Side-chain requirements for a nanobody against a DUF6881 protein

The site on this DUF6881 domain-containing protein from Micrococcales posed a mixed chemical problem: a binder had to accommodate both acidic loops and a patch of aromatic and aliphatic side chains. All structures and effects described here were predicted by a model, and binding was never measured.

Target: MISYLKVVWHHEFDDEPVFLFSEIEDGWEIRKVEKFRDGRSQYAGPEGSTGDTMLSETPMPSPAEIAEDPQFTLETIDTEDFDLEWRGAGGG

Starting nanobody: QVQLVETGGGLVQAGGSLRLSCVASGGTFSEYNFGWFRQAPGKERDFVAGISRRGGKTYYQDSVKGRFTISRDNAKNTVYLQMNSLKPEDTAVYYCKAIIRGYEGSPLPYSVWGRGTLVTVSS

The predicted pose of the binder on its target:
């Protein structure tokens, strides 16, 4: 089962991402895009990564668990939404 | 686990100065972003100043620009807030916050808060 998630990360720093996009297969993150306040993006996936972006090394928490942290706002997104961000980050 | 301890709060007259310290233990200090936040009675916790990881960029709330200076000493695992020209409206509990990106393979960034130190500025 593959699902997609968009997390808005609320903070004051210019050099940390503000959007975190995940492709999740059976609880594991298999692709990630991080998008910064200035619009640049970085990615991580099976064929490589850019910048400091890394795939999770543990199972992803549930959407309900993520929503409990006030630094995050989350949205469920679809494959087309994720693939747009993935391609924009250079993931191919 | 990362723990943060603030010190340096106290009572000071308007126009005076204080230096707050936040000592971090556990983890890799140089990889964390830090912020100082404050909460006055009956108000929400507000951002005061931030310093990015790896000794980087500083950020300030407009009301403290030119009066407060955030800095970090990676060798001492300490973040400082030098507060000059203090005003009664600066009275608050000041909190240190560490923002830890997922370099440890965690699924999402997480934050650690200190317990706070009280600053009282008398007129």
């Amino acid at each position: 089962m593959i699902s997609y998630l968009k997390v808005v990360w609320h903070h004051e720093f210019d050099d940390e991402p503000v959007f975190l996009f995940s492709e999740i297969e059976d609880g594991w993150e298999i692709r990630k895009v991080e998008k910064f306040r200035d619009g640049r993006s970085q990615y991580a996936g099976p064929e490589g990564s850019t910048g400091d972006t890394m795939l999770s090394e543990t199972p992803m928490p549930s959407p309900a668990e993520i929503a409990e942290d006030p630094q995050f706002t989350l949205e469920t997104i679809d494959t087309e939404d994720f693939d747009l961000e993935w391609r924009g980050a250079g993931g191919g | 686990q990362v723990q943060l301890v603030e010190t340096g709060g106290g009572l000071v007259q308007a126009g005076g100065s204080l230096r707050l310290s936040c000592v971090a233990s556990g983890g890799t200090f140089s990889e964390y972003n830090f912020g100082w936040f404050r909460q006055a009675p009956g108000k929400e916790r507000d951002f005061v100043a931030g310093i990015s990881r790896r000794g980087g960029k500083t950020y300030y709330q407009d009301s403290v620009k030119g009066r407060f200076t955030i800095s970090r000493d990676n060798a001492k695992n300490t973040v400082y807030l030098q507060m000059n020209s203090l005003k009664p409206e600066d009275t608050a509990v000041y909190y240190c916050k560490a923002i830890i990106r997922g370099y440890e393979g965690s699924p999402l960034p997480y934050s650690v808060w200190g317990r706070g130190t009280l600053v009282t500025v008398s007129s």

Residues were numbered sequentially along each chain, not by an antibody scheme. Each variant carried nanobody mutations and was compared with the template, the best design up to that point.

N33Y/L108M changed CDR1 Asn33, which contacted target Phe13 and hydrogen-bonded to Glu16, and CDR3 Leu108, which lay against target Val7, Ile66 and Phe72. The pair was expected to hurt binding severely. No reliable complex emerged. Tyrosine may have been too large for the asparagine's place, but the two effects were not separable.

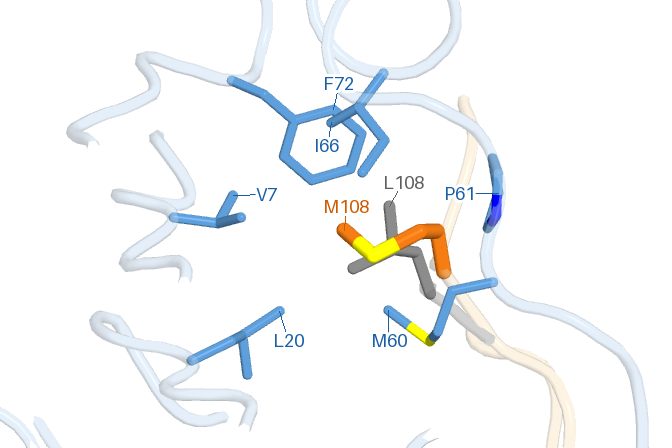
L108M near target Val7, Ile66 and Phe72, with the old side chain gray, the new one orange and target residues blue. Each close-up shows one of several predicted models, with close polar atoms joined by dashes; the discussion ignores those that don't recur across predictions.

G50T/I51L/S106T altered residues at the margin of the interface: CDR2 Gly50 and Ile51 grazed target Phe13, and CDR3 Ser106 grazed target Ser56. This variant was expected to hurt. Thr50 packed against Phe13, but binder Tyr59 lost its contact with that ring and its hydrogen bond to the target Asp14 backbone, suggesting that the added side chain crowded a neighbor.

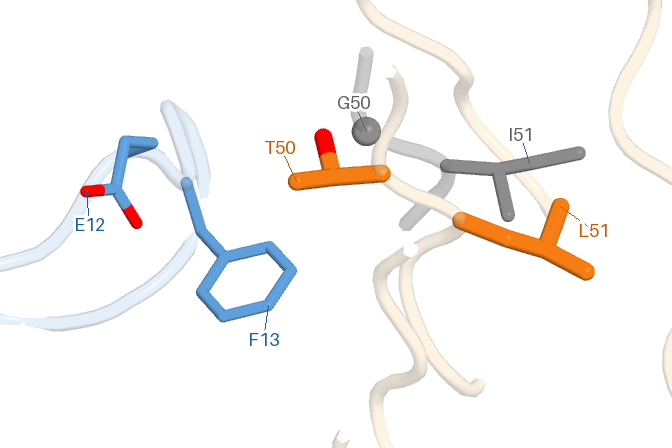
G50T/I51L beside target Glu12 and Phe13.

R53N/P109F replaced CDR2 Arg53, salt-bridged to target Glu16 and Asp52, and CDR3 Pro109, seated against target Trp9, Leu20 and Phe72. Together they were expected to hurt badly, and the model could not place the nanobody with confidence. Lost charge pairing and an oversized ring were both plausible causes.

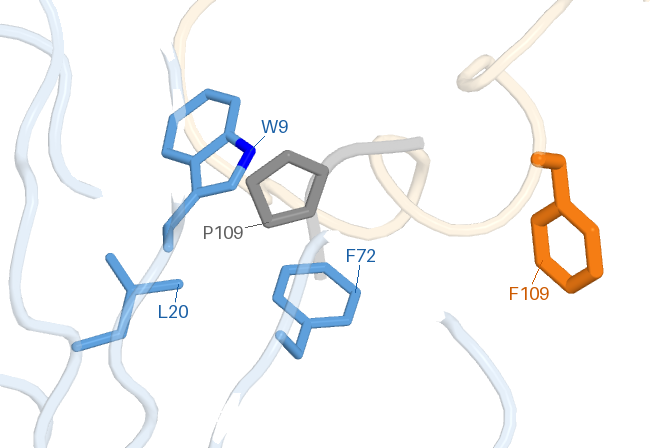
P109F, laid onto the template's pose, with target Trp9, Leu20 and Phe72.

F34L/P109S/Y110W changed the same proline along with binder Phe34 and Tyr110, which only brushed target Phe13 and Gln71, respectively. It was expected to hurt considerably. Ser109 retained Trp9 alone of the proline's three partners, and binder Arg53 lost its bridge to target Asp52. A small polar side chain probably left the hydrophobic patch underfilled.

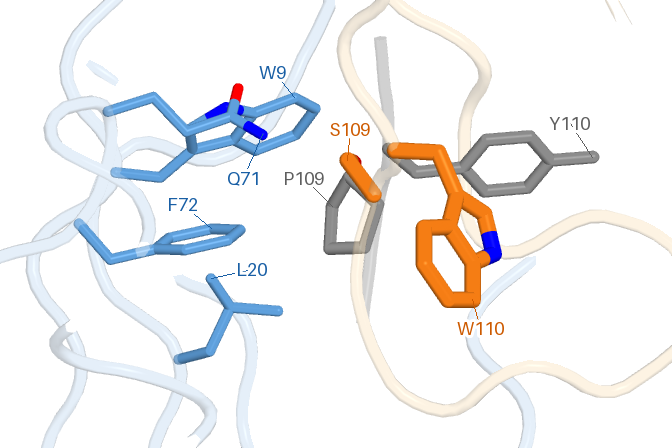
P109S/Y110W with target Trp9, Leu20, Gln71 and Phe72.

I51T/R53N combined a change at peripheral Ile51 with removal of the arginine that bridged target Glu16 and Asp52. The combination was expected to hurt. Asn53 found no stable partner, and new contacts from binder Ser52 to target Phe13 and binder Arg54 to target Asp15 apparently did not compensate for the lost salt bridges.

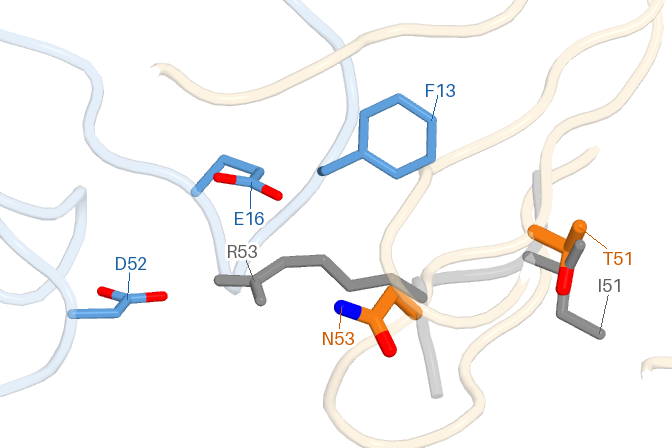
I51T/R53N near target Phe13, Glu16 and Asp52.

G50M/R54H/K57H altered three CDR2 residues: Gly50 beside target Phe13, Arg54 at the edge of target Asp52, and Lys57, salt-bridged to target Asp14. These mutations were also expected to hurt. Met50 reached target Glu12 and Phe13, and His54 met Asp15, but the lysine's bridge disappeared, as did the contact of framework Phe47 with Glu12. Largely neutral histidines probably suited this acidic loop less well.

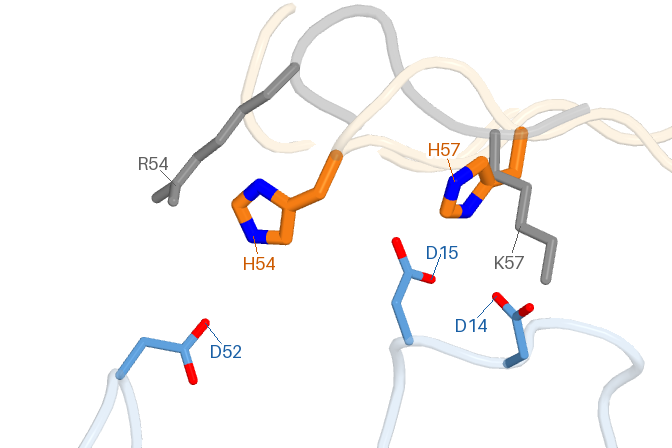
R54H/K57H with target Asp14, Asp15 and Asp52.

In CDR3, R101M/G102Y replaced Arg101, which bridged target Glu16 and Glu34 and rested on Pro17, and Gly102, which had no steady contact. The pair was expected to help and became the template. Met101 packed against target Trp9, Glu16 and Pro17, while Tyr102 hydrogen-bonded to target Glu34 and the Met54 backbone and also lay against Met54. Filling an unused position with a ring bearing a hydroxyl may have outweighed the lost salt bridges, which included that from binder Arg53 to target Asp52.

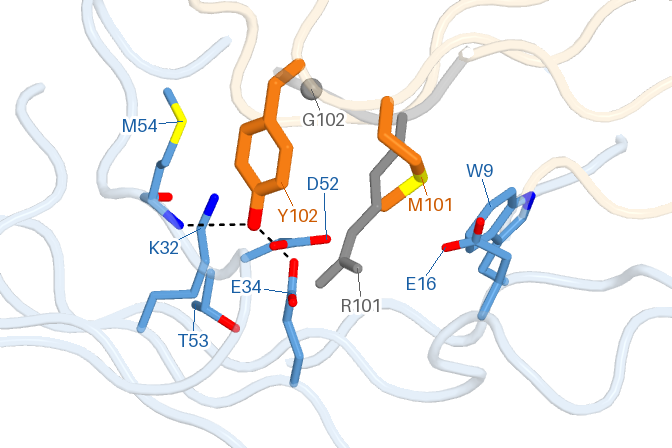
R101M/G102Y among target Trp9, Glu16, Glu34 and Met54.

Y102R/P109G removed that tyrosine from target Glu34 and Met54, and the proline from target Trp9 and Phe72. It was expected to hurt greatly. No dependable pose was obtained, perhaps because two packing rings were lost at once and glycine loosened the loop.

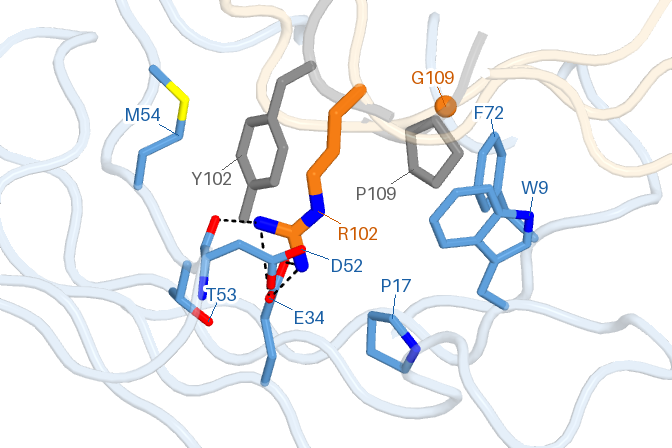
Y102R/P109G with target Trp9, Glu34, Met54 and Phe72.

F34I/Y59L/M101R changed peripheral Phe34; Tyr59, which had contacted target Phe13 and Asp14; and Met101, on target Trp9, Glu16 and Pro17. This set was expected to help, and all three mutations were carried forward. The restored Arg101 bridged target Glu16, Glu34 and Asp52 while packing against Trp9 and Pro17. Leu59 gave up the tyrosine's hydrogen bond but covered target Glu12 and Phe13, and Ile34 remained marginal. Elsewhere, framework Phe37 reached target Glu12, binder Ile99 reached His11, and binder Arg53 took over the Asp52 bridge from Arg54. Better charge pairing offered a likely explanation, although no mutation was tested alone.

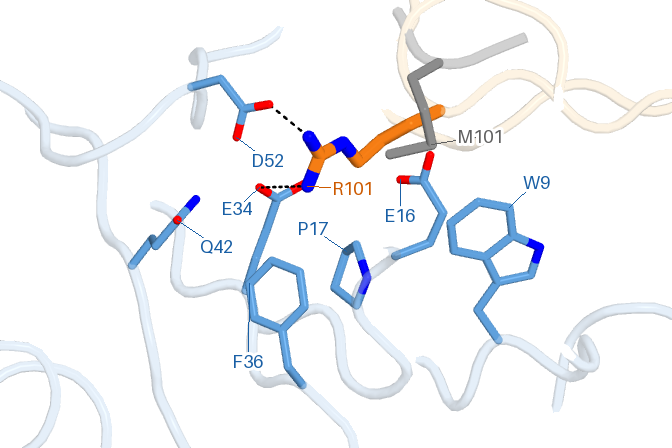
M101R with target Trp9, Glu16, Pro17, Glu34 and Asp52.

R53Y/S106R exchanged the arginine bridging target Glu16 and Asp52 and a serine that skimmed target Ser56 and Thr58. The variant was expected to hurt substantially. Its placement was uncertain, consistent with a need for positive charge at binder position 53, though Arg106 could also have interfered.

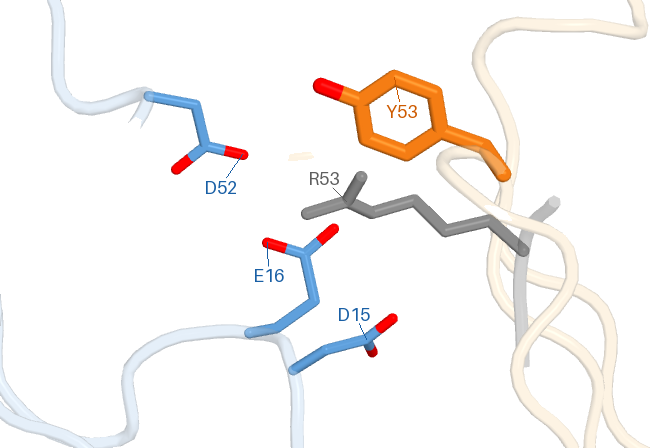
R53Y near target Asp15, Glu16 and Asp52.

P107G/L108M changed CDR3 Pro107, which lay on target Ser56 and Met60, and Leu108, which touched target Val7, Pro61, Ile66 and Phe72. The two were expected to help and entered the template. The Gly107 backbone hydrogen-bonded to target Lys32 and Ser56, and Met108 added Met60 to the leucine's partners. Glycine, with a free amide and greater flexibility, probably let the loop settle closer. Methionine's acceptance here also cast suspicion on N33Y in the earlier N33Y/L108M variant, although the surrounding sequence differed.

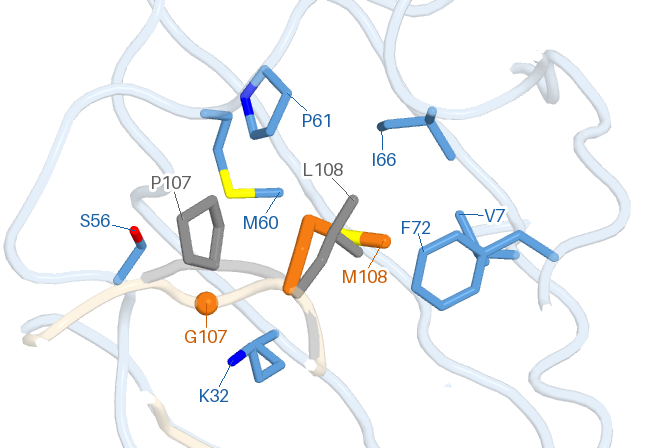
P107G/L108M with target Val7, Lys32, Ser56, Met60, Ile66 and Phe72.

G107V/P109L/Y110L replaced that hydrogen-bonding glycine, the proline on target Trp9, Leu20 and Phe72, and the tyrosine near target Gln71. It was expected to hurt markedly. The model found no convincing arrangement, suggesting that this stretch depended on backbone shape as well as hydrophobicity.

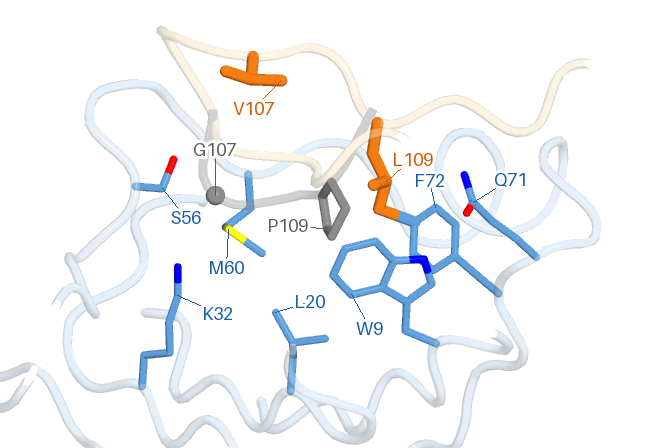
G107V/P109L with target Trp9, Leu20, Lys32, Ser56 and Phe72.

N33S/Y102E/Y110N altered Asn33, hydrogen-bonded to target Glu16; Tyr102, bonded to target Glu34 and Met54; and peripheral Tyr110. These changes were expected to hurt a great deal. Ser33 kept only target Phe13, Glu102 had no stable partner, and Asn110 made glancing contacts. Serine was probably too short to reach Glu16, and the target's acids may have repelled the glutamate.

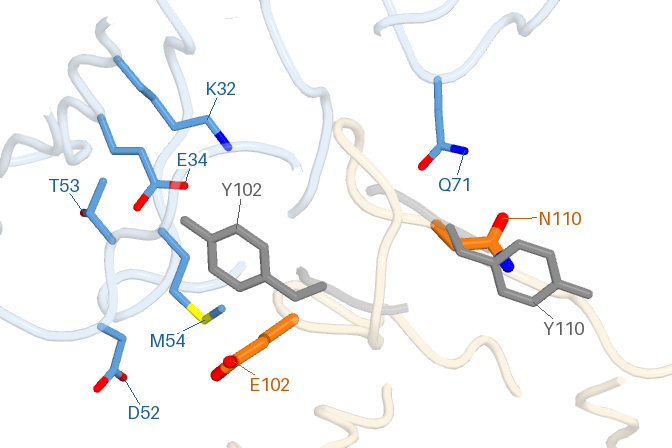
Y102E/Y110N with target Glu34, Asp52, Met54 and Gln71.

G35Y/P109Y put tyrosines in place of CDR1 Gly35, which grazed target Phe13, and Pro109, on target Trp9, Leu20 and Phe72. The pair was expected to hurt severely. Tyr35 packed against Phe13, and Tyr109 added Val7 to the proline's partners, but framework Phe37 and Phe47 left target Glu12, and binder Ile99 left His11. New polar contacts to target Asp69 suggested that the bulky rings had shifted the nanobody.

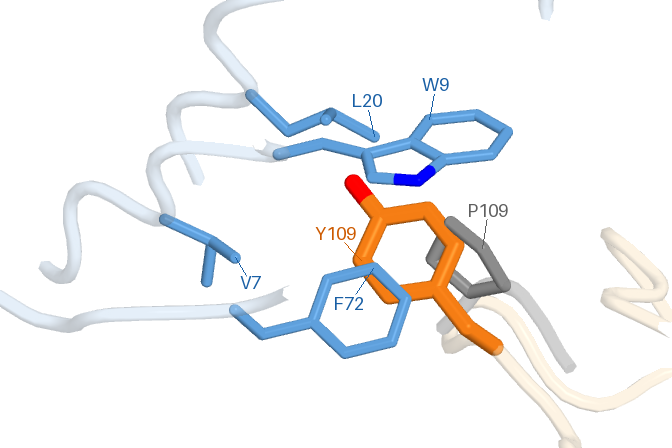
P109Y against target Val7, Trp9, Leu20 and Phe72.

L59A/Y102Q shortened the leucine covering target Glu12 and Phe13 and replaced the tyrosine engaging target Glu34 and Met54. It was expected to hurt. Ala59 lost steady contact, and Gln102 touched Met54 without either hydrogen bond, so both side chains probably lacked the necessary reach.

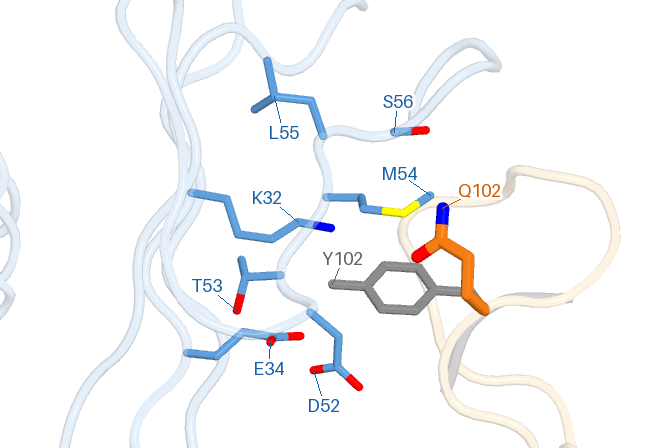
Y102Q near target Glu34 and Met54.

N33M/G50A/I99R changed Asn33, on target Phe13 and Glu16; Gly50, beside Phe13; and CDR3 Ile99, against target Trp9, His11 and Phe13. The variant was expected to hurt heavily. Met33 added target Trp9 but could not hydrogen-bond to Glu16, Ala50 touched Phe13, and Arg99 traded Phe13 for a salt bridge to Glu12. Binder Phe37 lost Glu12, and binder Ser52 lost its bond to target Asp15. The new charge pair apparently could not offset the disturbed fit around Phe13.

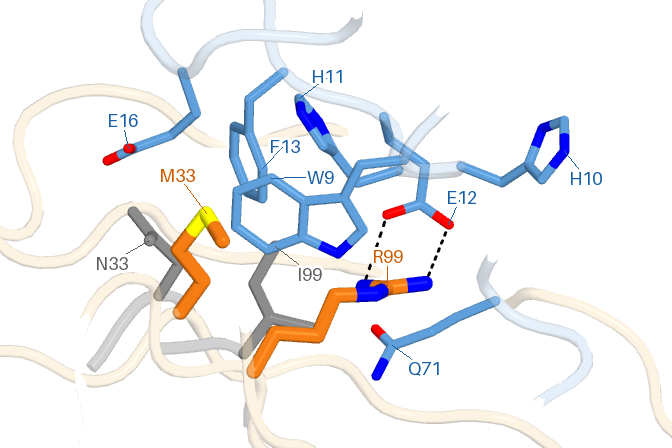
N33M/I99R with target Trp9, His11, Glu12, Phe13 and Glu16.

The best design overall carried F34I/Y59L/G102Y/P107G/L108M. It was expected to bind far better than the starting nanobody, and its interface was modelled with confidence.

Final nanobody: QVQLVETGGGLVQAGGSLRLSCVASGGTFSEYNIGWFRQAPGKERDFVAGISRRGGKTLYQDSVKGRFTISRDNAKNTVYLQMNSLKPEDTAVYYCKAIIRYYEGSGMPYSVWGRGTLVTVSS

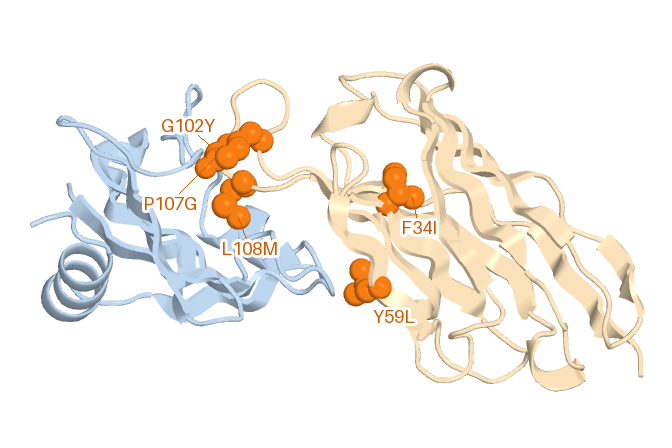
The final complex, with the target pale blue, the binder pale orange and side chains that differ from the start as orange spheres.

Because mutations were always combined, individual preferences remained inferences. The predictions favored arginines at binder positions 53 and 101 against the acidic cluster of target Glu16, Glu34 and Asp52, with Asn33 hydrogen-bonding to Glu16 and Tyr102 spanning Glu34 and Met54. Around target Phe13 they favored medium-sized aliphatic side chains, Leu59 and Ile99, with framework Phe37 and Phe47 against target Glu12. In CDR3 they favored Gly107 for backbone hydrogen bonds, followed by flexible, nonpolar Met108 and compact Pro109 on the patch formed by target Val7, Trp9, Leu20, Ile66 and Phe72.

The predictions disfavored every variant that replaced binder Asn33, Arg53, Tyr102 or Pro109, or that added a side chain at Gly35 or Gly50. Extra bulk or charge was best avoided wherever it displaced the existing packing and hydrogen bonds.